Designing a minibinder for a Thermosulfurimonas nuclease-like protein

A tryptophan, the only one in the target sequence, sits on a helix near a stretch of beta strands and loops. The target is a PD-(D/E)XK endonuclease-like domain-containing protein from Thermosulfurimonas, possibly just one domain of it. All structures and outcomes here come from computer prediction, and none has been measured in the laboratory.

Target sequence: MRVRIFQQRRALKVLGEMDRERVLGEMAHLALYFLPAFSGVREEVEEAVRRALALYPEPLTERETYFRELTEILFSALSLPAARPFFSPGLRDLREHPFVTVGENGPEGHRPDRIVFLPEGPVVLEYKLSGPSTEHEKQVREYLRGLSAIWGSPVRGYLFYLRPPELREVPL

Starting binder, 66 residues: MPSVEEFLRLVEEKARETGDEELLRIVENAEEFRFAFDDKHVSVLASPDGDDIDALKRAVEYVRSQ

Computed backbone of the complex, before any changes:
């Protein structure tokens, strides 16, 4: 059985230079995909990072260095008080769950990083290791428009910048 | 505006006509399968296991072209 993230990595390999920052970003997304919840325990992050490193498709030297750096980045980000409610144990979530909308040029595919179902409604989280960009907000707005139509109710969205940790709500 | 049941019926019918095994699998795995119509868009949320965005796009096109 293949994880869908691996199929996308063939494409990234074709594009690609081994850019350490790009690799870190890809691994951070993969680790968060493997993270069911965060209760404040560092070992939860270490397990997710270990799985991400094990599944990364290219040979890595310095795996221990990547492990320590990713664990520190993600533990710090997940420990942000504003982020903690979105990763509480017991919440229903969807990770990398695709949906399709129809735009001017036909069907368009979307794959939000995480959707969390809170008592007050669903929330989209999109992770970024890089700094803020207007394209980030545009991407999230597309998710909010599509998902609110699907569920018939408002959907809130956040950009979760991982380094340094910041949670930024994206207005529709 | 198709209901979820109507959407799945149309997709299944077309998938059988064309021998599209991926679309048949989508119909079988439709536990989280949702969609909505609005003035300009059809949105479809699919089961995560084994789904294929290209197959989902074909399903949406089949329903729109009816």
């Amino acid at each position: 059985m293949r994880v869908r993230i691996f199929q996308q990595r063939r494409a990234l390999k074709v594009l690609g230079e081994m850019d350490r920052e790009r690799v870190l970003g890809e691994m951070a997304h993969l680790a968060l995909y493997f993270l069911p919840a965060f209760s404040g325990v560092r070992e939860e992050v270490e397990e997710a990072v270990r799985r991400a490193l094990a599944l990364y498709p290219e040979p890595l030297t310095e795996r221990e260095t990547y492990f320590r750096e990713l664990t520190e980045i993600l533990f710090s980000a997940l420990s942000l008080p504003a982020a903690r409610p979105f990763f509480s144990p017991g919440l229903r979530d969807l990770r990398e769950h695709p949906f399709v909308t129809v735009g001017e040029n036909g069907p368009e595919g979307h794959r939000p990083d995480r959707i969390v179902f809170l008592p007050e409604g669903p929330v989209v989280l999109e992770y970024k290791l890089s700094g803020p960009s207007t394209e980030h907000e545009k991407q999230v707005r597309e998710y909010l428009r599509g998902l609110s139509a699907i569920w018939g109710s408002p959907v809130r969205g956040y950009l979760f910048y991982l380094r340094p940790p910041e949670l930024r709500e994206v207005p529709l | 505006m198709p209901s979820v049941e109507e959407f799945l019926r149309l997709v299944e019918e077309k998938a059988r006509e064309t021998g599209d095994e991926e679309l048949l699998r989508i119909v079988e795995n439709a536990e989280e399968f949702r969609f909505a119509f609005d003035d300009k868009h059809v949105s479809v949320l699919a089961s995560p296991d084994g789904d294929d965005i290209d197959a989902l796009k074909r399903a949406v096109e089949y329903v729109r072209s009816q």

Each mutant is made from the best design so far and compared with it. Substitutions always refer to the binder.

How does the starting binder respond to Lys40Arg and Pro48Gln in its loops, with Lys57Ser in helix 3?

Result: The mutant comes out behind in the prediction. Neither it nor the starting binder can be placed reliably on the target, so contacts cannot explain the difference.

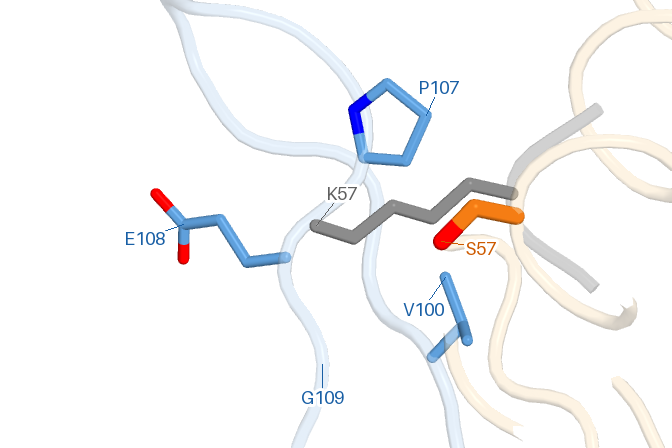
Lys57Ser near target Val100, Pro107, Glu108 and Gly109, with the old side chain gray, the new one orange and target residues blue. The close-ups each come from a single predicted structure, whose polar contacts are dashed; the text counts only contacts that most of the models share.

What follows from Pro48Ala in a loop, with Leu56Phe and Val60Ala in helix 3?

Result: The set is predicted to diminish binding. One hydrophobic side chain on the helix grows and another shrinks, but placement remains too uncertain to assign a cause.

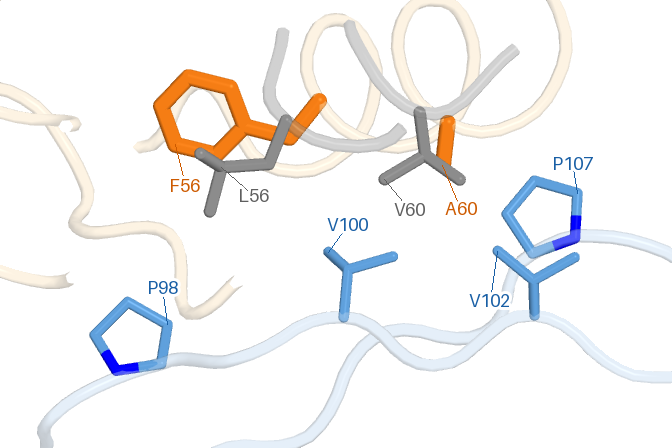
Leu56Phe and Val60Ala with target Pro98, Val100, Val102 and Pro107.

What if three valines become aromatic, through Val42Phe and Val44Trp in strand 2 and Val60Tyr in helix 3?

Result: These substitutions are predicted to be damaging. Large rings may be hard to accommodate here, though there is no dependable interface to inspect.

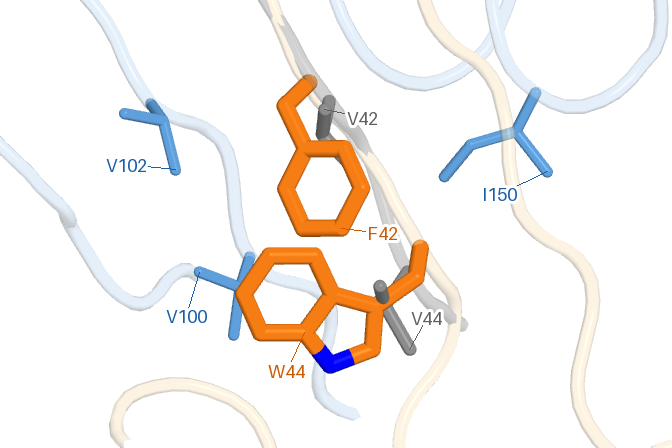
Val44Trp and Val42Phe with target Val100, Val102 and Ile150.

How do Glu32Asp in helix 2, Asp38Glu in a loop and Glu61Lys in helix 3 fare?

Result: They are predicted to be tolerated, with essentially no change. Two acid swaps and a charge reversal leave the binder's position unresolved, and none is kept.

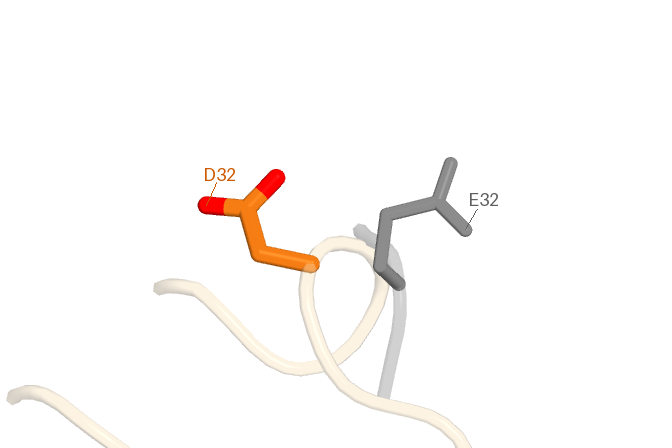
Glu32Asp, with the old binder laid onto the new pose and no target residue close enough to draw.

What is the effect of Ser43Pro in strand 2, with Pro48Val and Asp51Glu in loops?

Result: The prediction puts this mutant behind. Proline lacks a backbone NH and often disturbs strands, a possible cause that the uncertain pose cannot confirm.

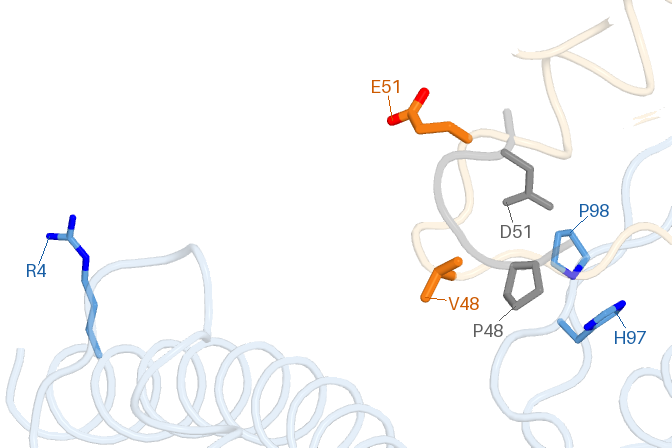
Asp51Glu and Pro48Val with target Arg4, His97 and Pro98.

What about Ser43Lys in strand 2, with Lys57Asn and Glu61Asn in helix 3?

Result: Predicted binding diminishes. The strand gains a long, charged side chain and the helix loses its two charges at these positions, with no trustworthy contacts to show which matters.

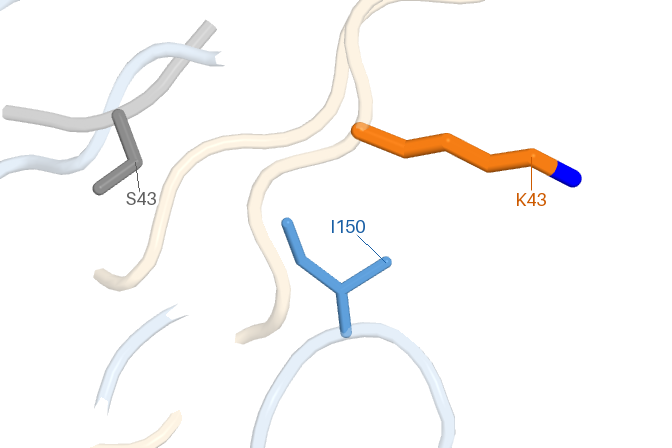
Ser43Lys near target Ile150, with the old binder laid onto the new pose.

And if Ser43Lys is paired with the loop substitution Asp52Leu?

Result: This mutant also comes out behind in the prediction, still without a settled position. Two losses cast suspicion on lysine at 43, although neither tests it alone.

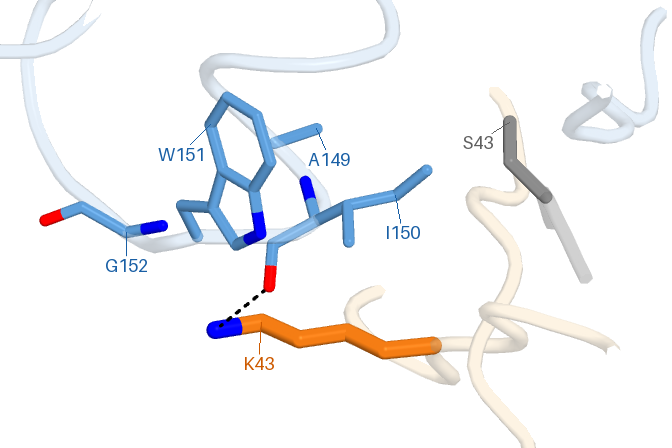
Ser43Lys near target Ala149, Ile150 and Trp151, with the old binder laid onto the new pose.

How does helix 3 take Ile53Thr, Lys57Tyr and Glu61Leu?

Result: The combination is predicted to be damaging. It yields no reliable complex to explain why, and the starting binder remains the best design so far.

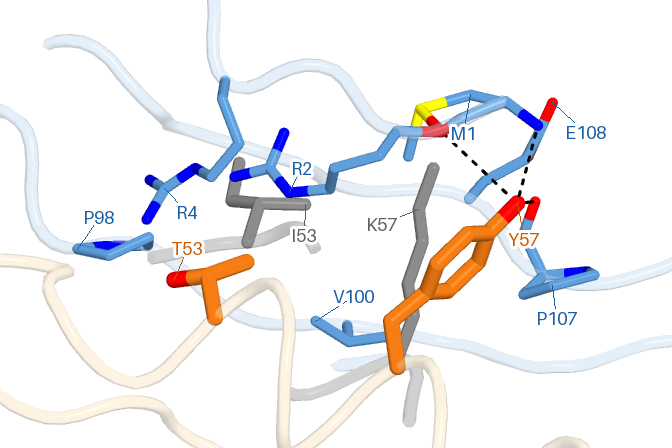
Lys57Tyr and Ile53Thr with target residues including Arg4, Pro98, Val100 and Pro107.

What happens with Ser43Ala in strand 2 and the loop substitutions Ser47Pro and Gly50Phe?

Result: The mutant comes out far ahead in the prediction and becomes the best design so far. For the first time, the binder has a well-defined place on the target. Ala43 rests against target Ile150, while Pro47 grazes target His97 and Phe50 grazes target Pro98.

A small nonpolar side chain plausibly suits Ile150 better than serine, lysine or a strand-disrupting proline. The loop substitutions may help by restricting backbone motion, so credit belongs to the three together. All are carried forward.

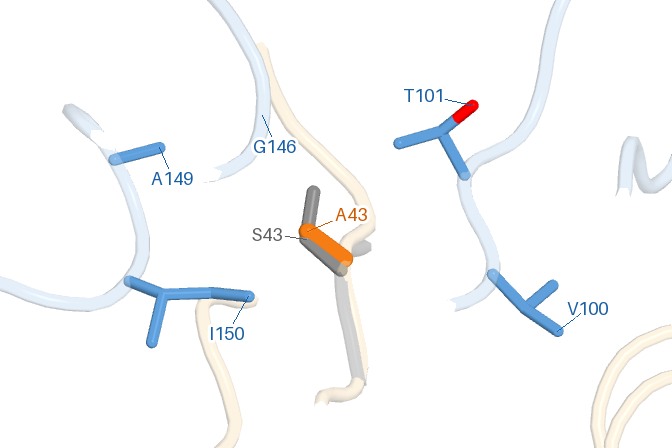
Ser43Ala with target Val100, Thr101, Gly146, Ala149 and Ile150.

What do Pro2Arg and His41Asn in loops, with Lys14Tyr in helix 1, do to this design?

Result: They are predicted to diminish binding sharply, and the binder loses its defined position. Of the three original residues, only His41 makes a steady target contact, with Ala149. The other two could still matter through the binder's fold.

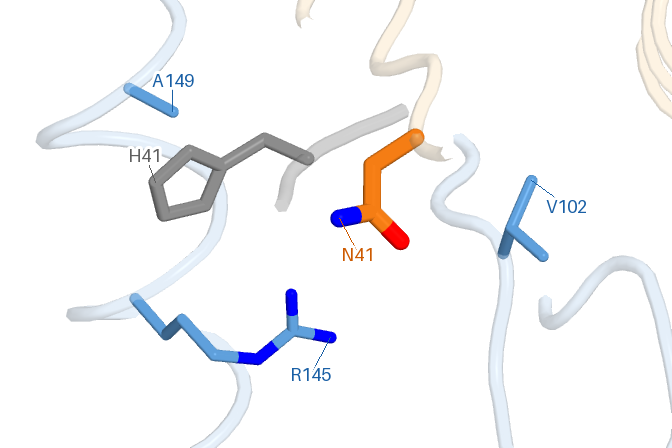
His41Asn with target Val102, Arg145 and Ala149.

How do Ile53Leu, Leu56Glu and Arg64Tyr, all in helix 3, compare?

Result: The mutant falls far behind in the prediction. Binder Ile53 lies against target Pro98, Gly109, His110 and Arg111, whereas Leu53 keeps only Pro98 and Gly109. Position 56 still meets target Val100, and position 64 still meets target Val102. Putting glutamate's charge against a nonpolar valine is a likely cost, though it is not tested separately.

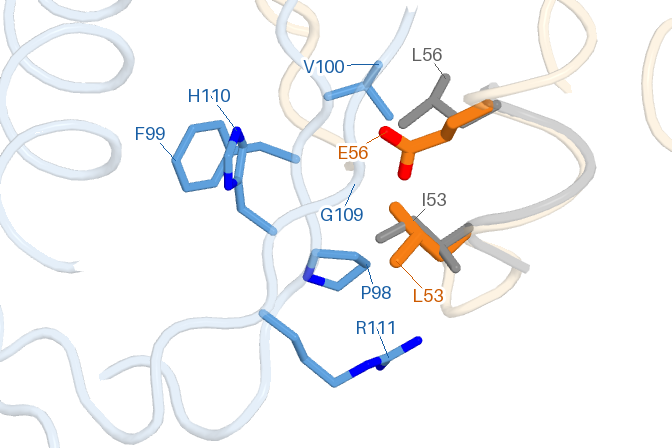
Ile53Leu and Leu56Glu with target Pro98, Val100 and Gly109 to Arg111.

What comes of Arg34Gln in strand 1, His41Asn in a loop and Arg64Leu in helix 3?

Result: This set is predicted to boost binding greatly, and all three join the best design so far. Gln34 keeps arginine's contact with target Ile150 and adds a hydrogen bond to target Trp151. Leu64 meets target Val102 as arginine did, but offers a better hydrophobic match. Asn41 retains the contact with target Ala149, so His41Asn need not be harmful, despite its part in an earlier loss.

Elsewhere, binder Ala43 gains target Phe99, binder Leu45 leaves target Ile150 and Trp151, and binder Lys57 leaves target Val100.

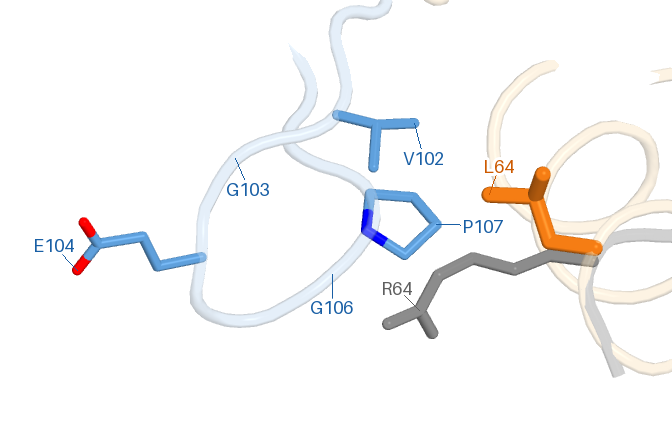
Arg64Leu with target Val102, Gly103, Glu104, Gly106 and Pro107.

What if Gln34Arg in strand 1 accompanies Glu61Lys and Leu64Phe in helix 3?

Result: These are predicted to be damaging. Arg34 still touches target Ile150, but the hydrogen bond to Trp151 disappears. Phe64 only skims target Val102, and Lys61 meets target Pro107 as glutamate did. The shifts at binder Ala43, Leu45 and Lys57 all reverse. This fits a preference for glutamine at 34, leucine at 64, or both.

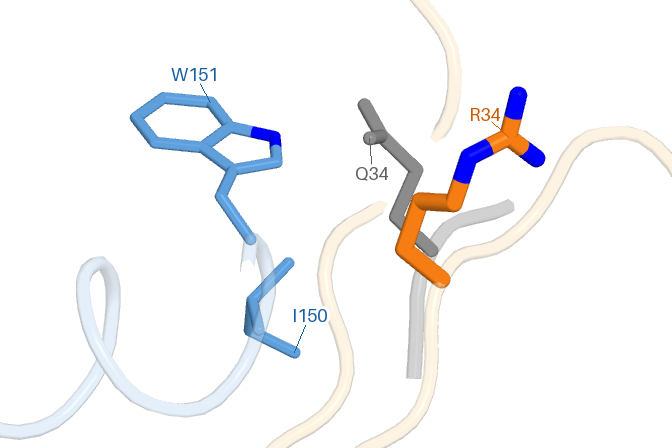
Gln34Arg with target Ile150 and Trp151.

What is the outcome of Phe35Leu in strand 1, Val42Glu in strand 2 and Asp52Glu in a loop?

Result: Predicted binding diminishes steeply. Position 35 still brushes target Ile150, while position 52 loses its light touch on target Pro98. Glu42 keeps the backbone hydrogen bond with target Val102, but sets a larger, charged side chain against that valine, probably a poor fit. Binder Ala43 loses target Phe99 and Gly146, and binder Leu45 picks up target His97, Ile150 and Trp151.

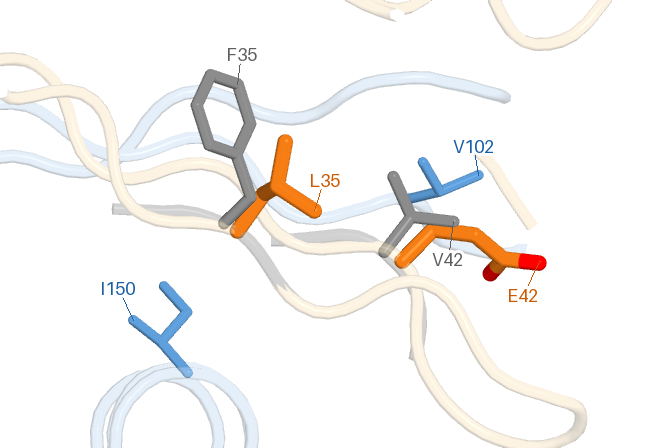
Val42Glu and Phe35Leu with target Val102 and Ile150.

Where do Leu24Tyr in helix 2, Asp38Ser in a loop and Val42Leu in strand 2 leave the design?

Result: They leave it far behind in the prediction. Position 24 has no steady target contact before or after, and binder residues 38 and 41 both lose target Ala149. Leu42 preserves the backbone bond and packing with target Val102. Yet binder Ala43 again loses target Phe99 and Gly146 as Leu45 gains Ile150 and Trp151, and binder Lys57 regains target Val100. Since both leucine and glutamate at 42 accompany the shift at Ala43, size may matter as well as charge.

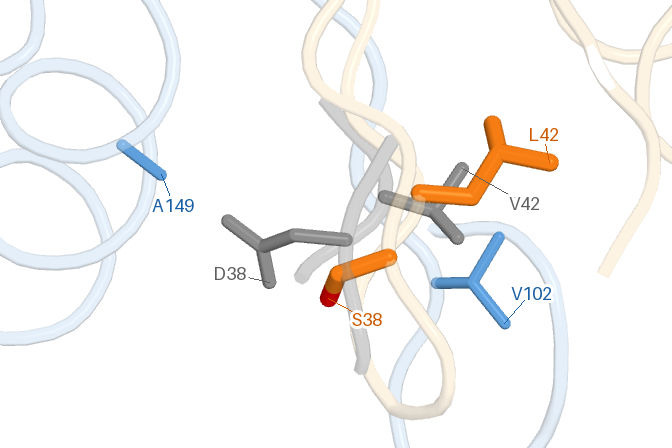
Val42Leu and Asp38Ser with target Val102 and Ala149.

What do Val42Gly in strand 2 and Ile53Leu in helix 3 achieve?

Result: The pair is predicted to be advantageous, and both enter the best design so far. Gly42 gives up valine's packing against target Val102 but keeps the backbone hydrogen bond. This time Leu53 holds isoleucine's contacts with target Pro98, Gly109, His110 and Arg111, suggesting that its earlier retreat depended on the accompanying substitutions or the surrounding sequence.

Binder Met1 now reaches target Val102, and Leu64 reaches target Pro107. Binder Lys57 and Val60 lose Pro107, and Asn41 loses target Ala149. Removing the side chain at 42 may let other residues settle around Val102, but neither substitution is isolated.

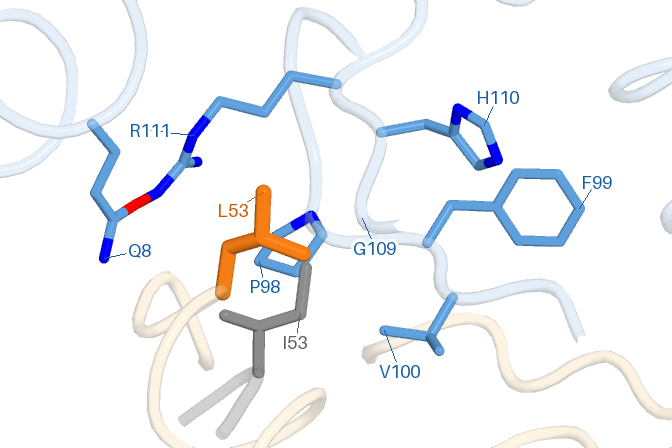
Ile53Leu with target Gln8, Pro98 to Val100 and Gly109 to Arg111.

How does the design respond to Val44Arg in strand 2 and Leu53Pro in helix 3?

Result: The prediction is of severe damage, and the binder can no longer be placed with confidence. Val44 shares a backbone hydrogen bond with target Val100, and Leu53 lies among target Pro98 and Gly109 to Arg111. Arginine could disturb the strand pairing, and proline would remove much of leucine's packing surface.

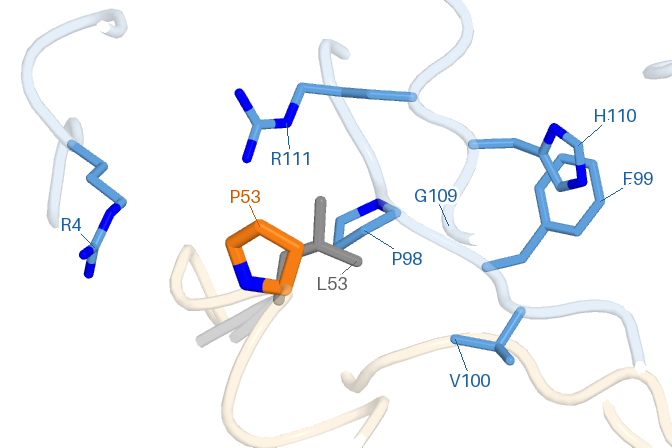
Leu53Pro with target Arg4, Pro98 to Val100 and Gly109 to Arg111.

What follows from Leu45Tyr in strand 2, with Ala46Ile and Pro48Asn in the adjoining loop?

Result: The mutant comes out far behind in the prediction, with no dependable pose. Beforehand, Leu45 rests on target Phe99, Ala46 touches and shares a backbone hydrogen bond with target Pro98, and the Pro48 backbone hydrogen bonds to target His97. Bulkier residues at 45 and 46 may crowd this close approach, and losing proline may loosen the loop.

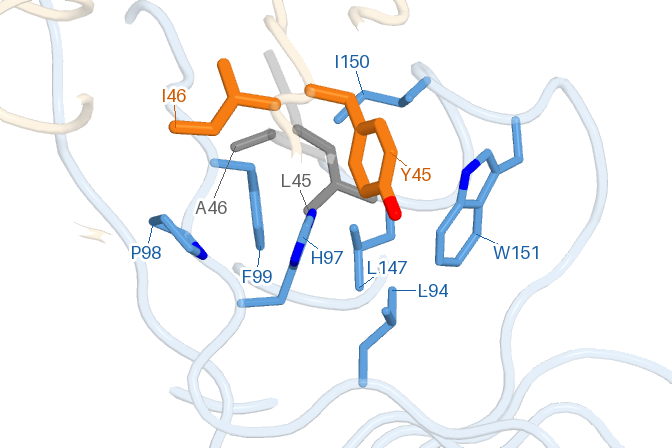
Leu45Tyr and Ala46Ile with target residues including His97, Pro98, Phe99 and Trp151.

The best design overall comes out far ahead of the start in the prediction and has a confidently modelled interface. It carries Arg34Gln, His41Asn, Val42Gly, Ser43Ala, Ser47Pro, Gly50Phe, Ile53Leu and Arg64Leu.

Final binder: MPSVEEFLRLVEEKARETGDEELLRIVENAEEFQFAFDDKNGAVLAPPDFDDLDALKRAVEYVLSQ

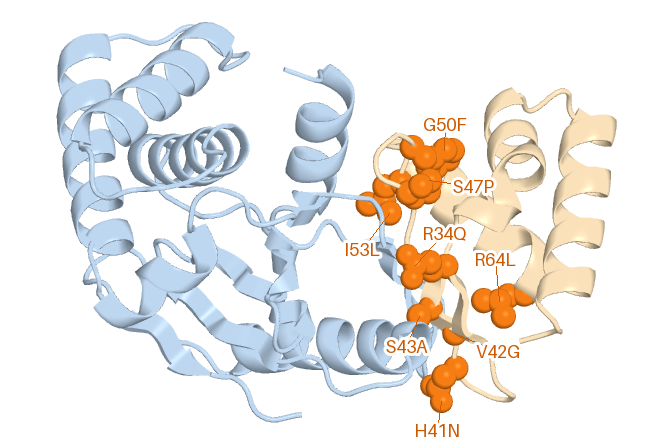
The whole final complex, with the target pale blue, the binder pale orange and side chains that differ from the start as orange spheres.

What does this target want from a binder? The predictions favor backbone pairing, with binder Gly42, Val44 and Ala46 hydrogen bonded to target Val102, Val100 and Pro98. Small residues appear to suit positions 42, 43 and 46, with Ala43 fitting against target Phe99, Gly146 and Ile150, and Leu45 resting on Phe99. Binder Gln34 and Ala36 also cover Ile150, although the Gln34 hydrogen bond to Trp151 is not seen in the final model.

On helix 3, the predictions favor aliphatic side chains: Leu53 against target Pro98 and Gly109 to Arg111, Leu56 and Val60 against Val100, and Leu64 against Val102 and Pro107. Polar contacts complete the site. The binder's Pro48 backbone bonds to target His97, Asp51 forms salt bridges with target Arg2 and Arg4, and Asp54 hydrogen bonds to target Gln8.

The predictions argue against bulk or charge at 42 to 46, proline at 43 or 53, an acid at 56 and aromatic rings at 64. Because every mutant combines substitutions, these preferences for single positions remain inferences.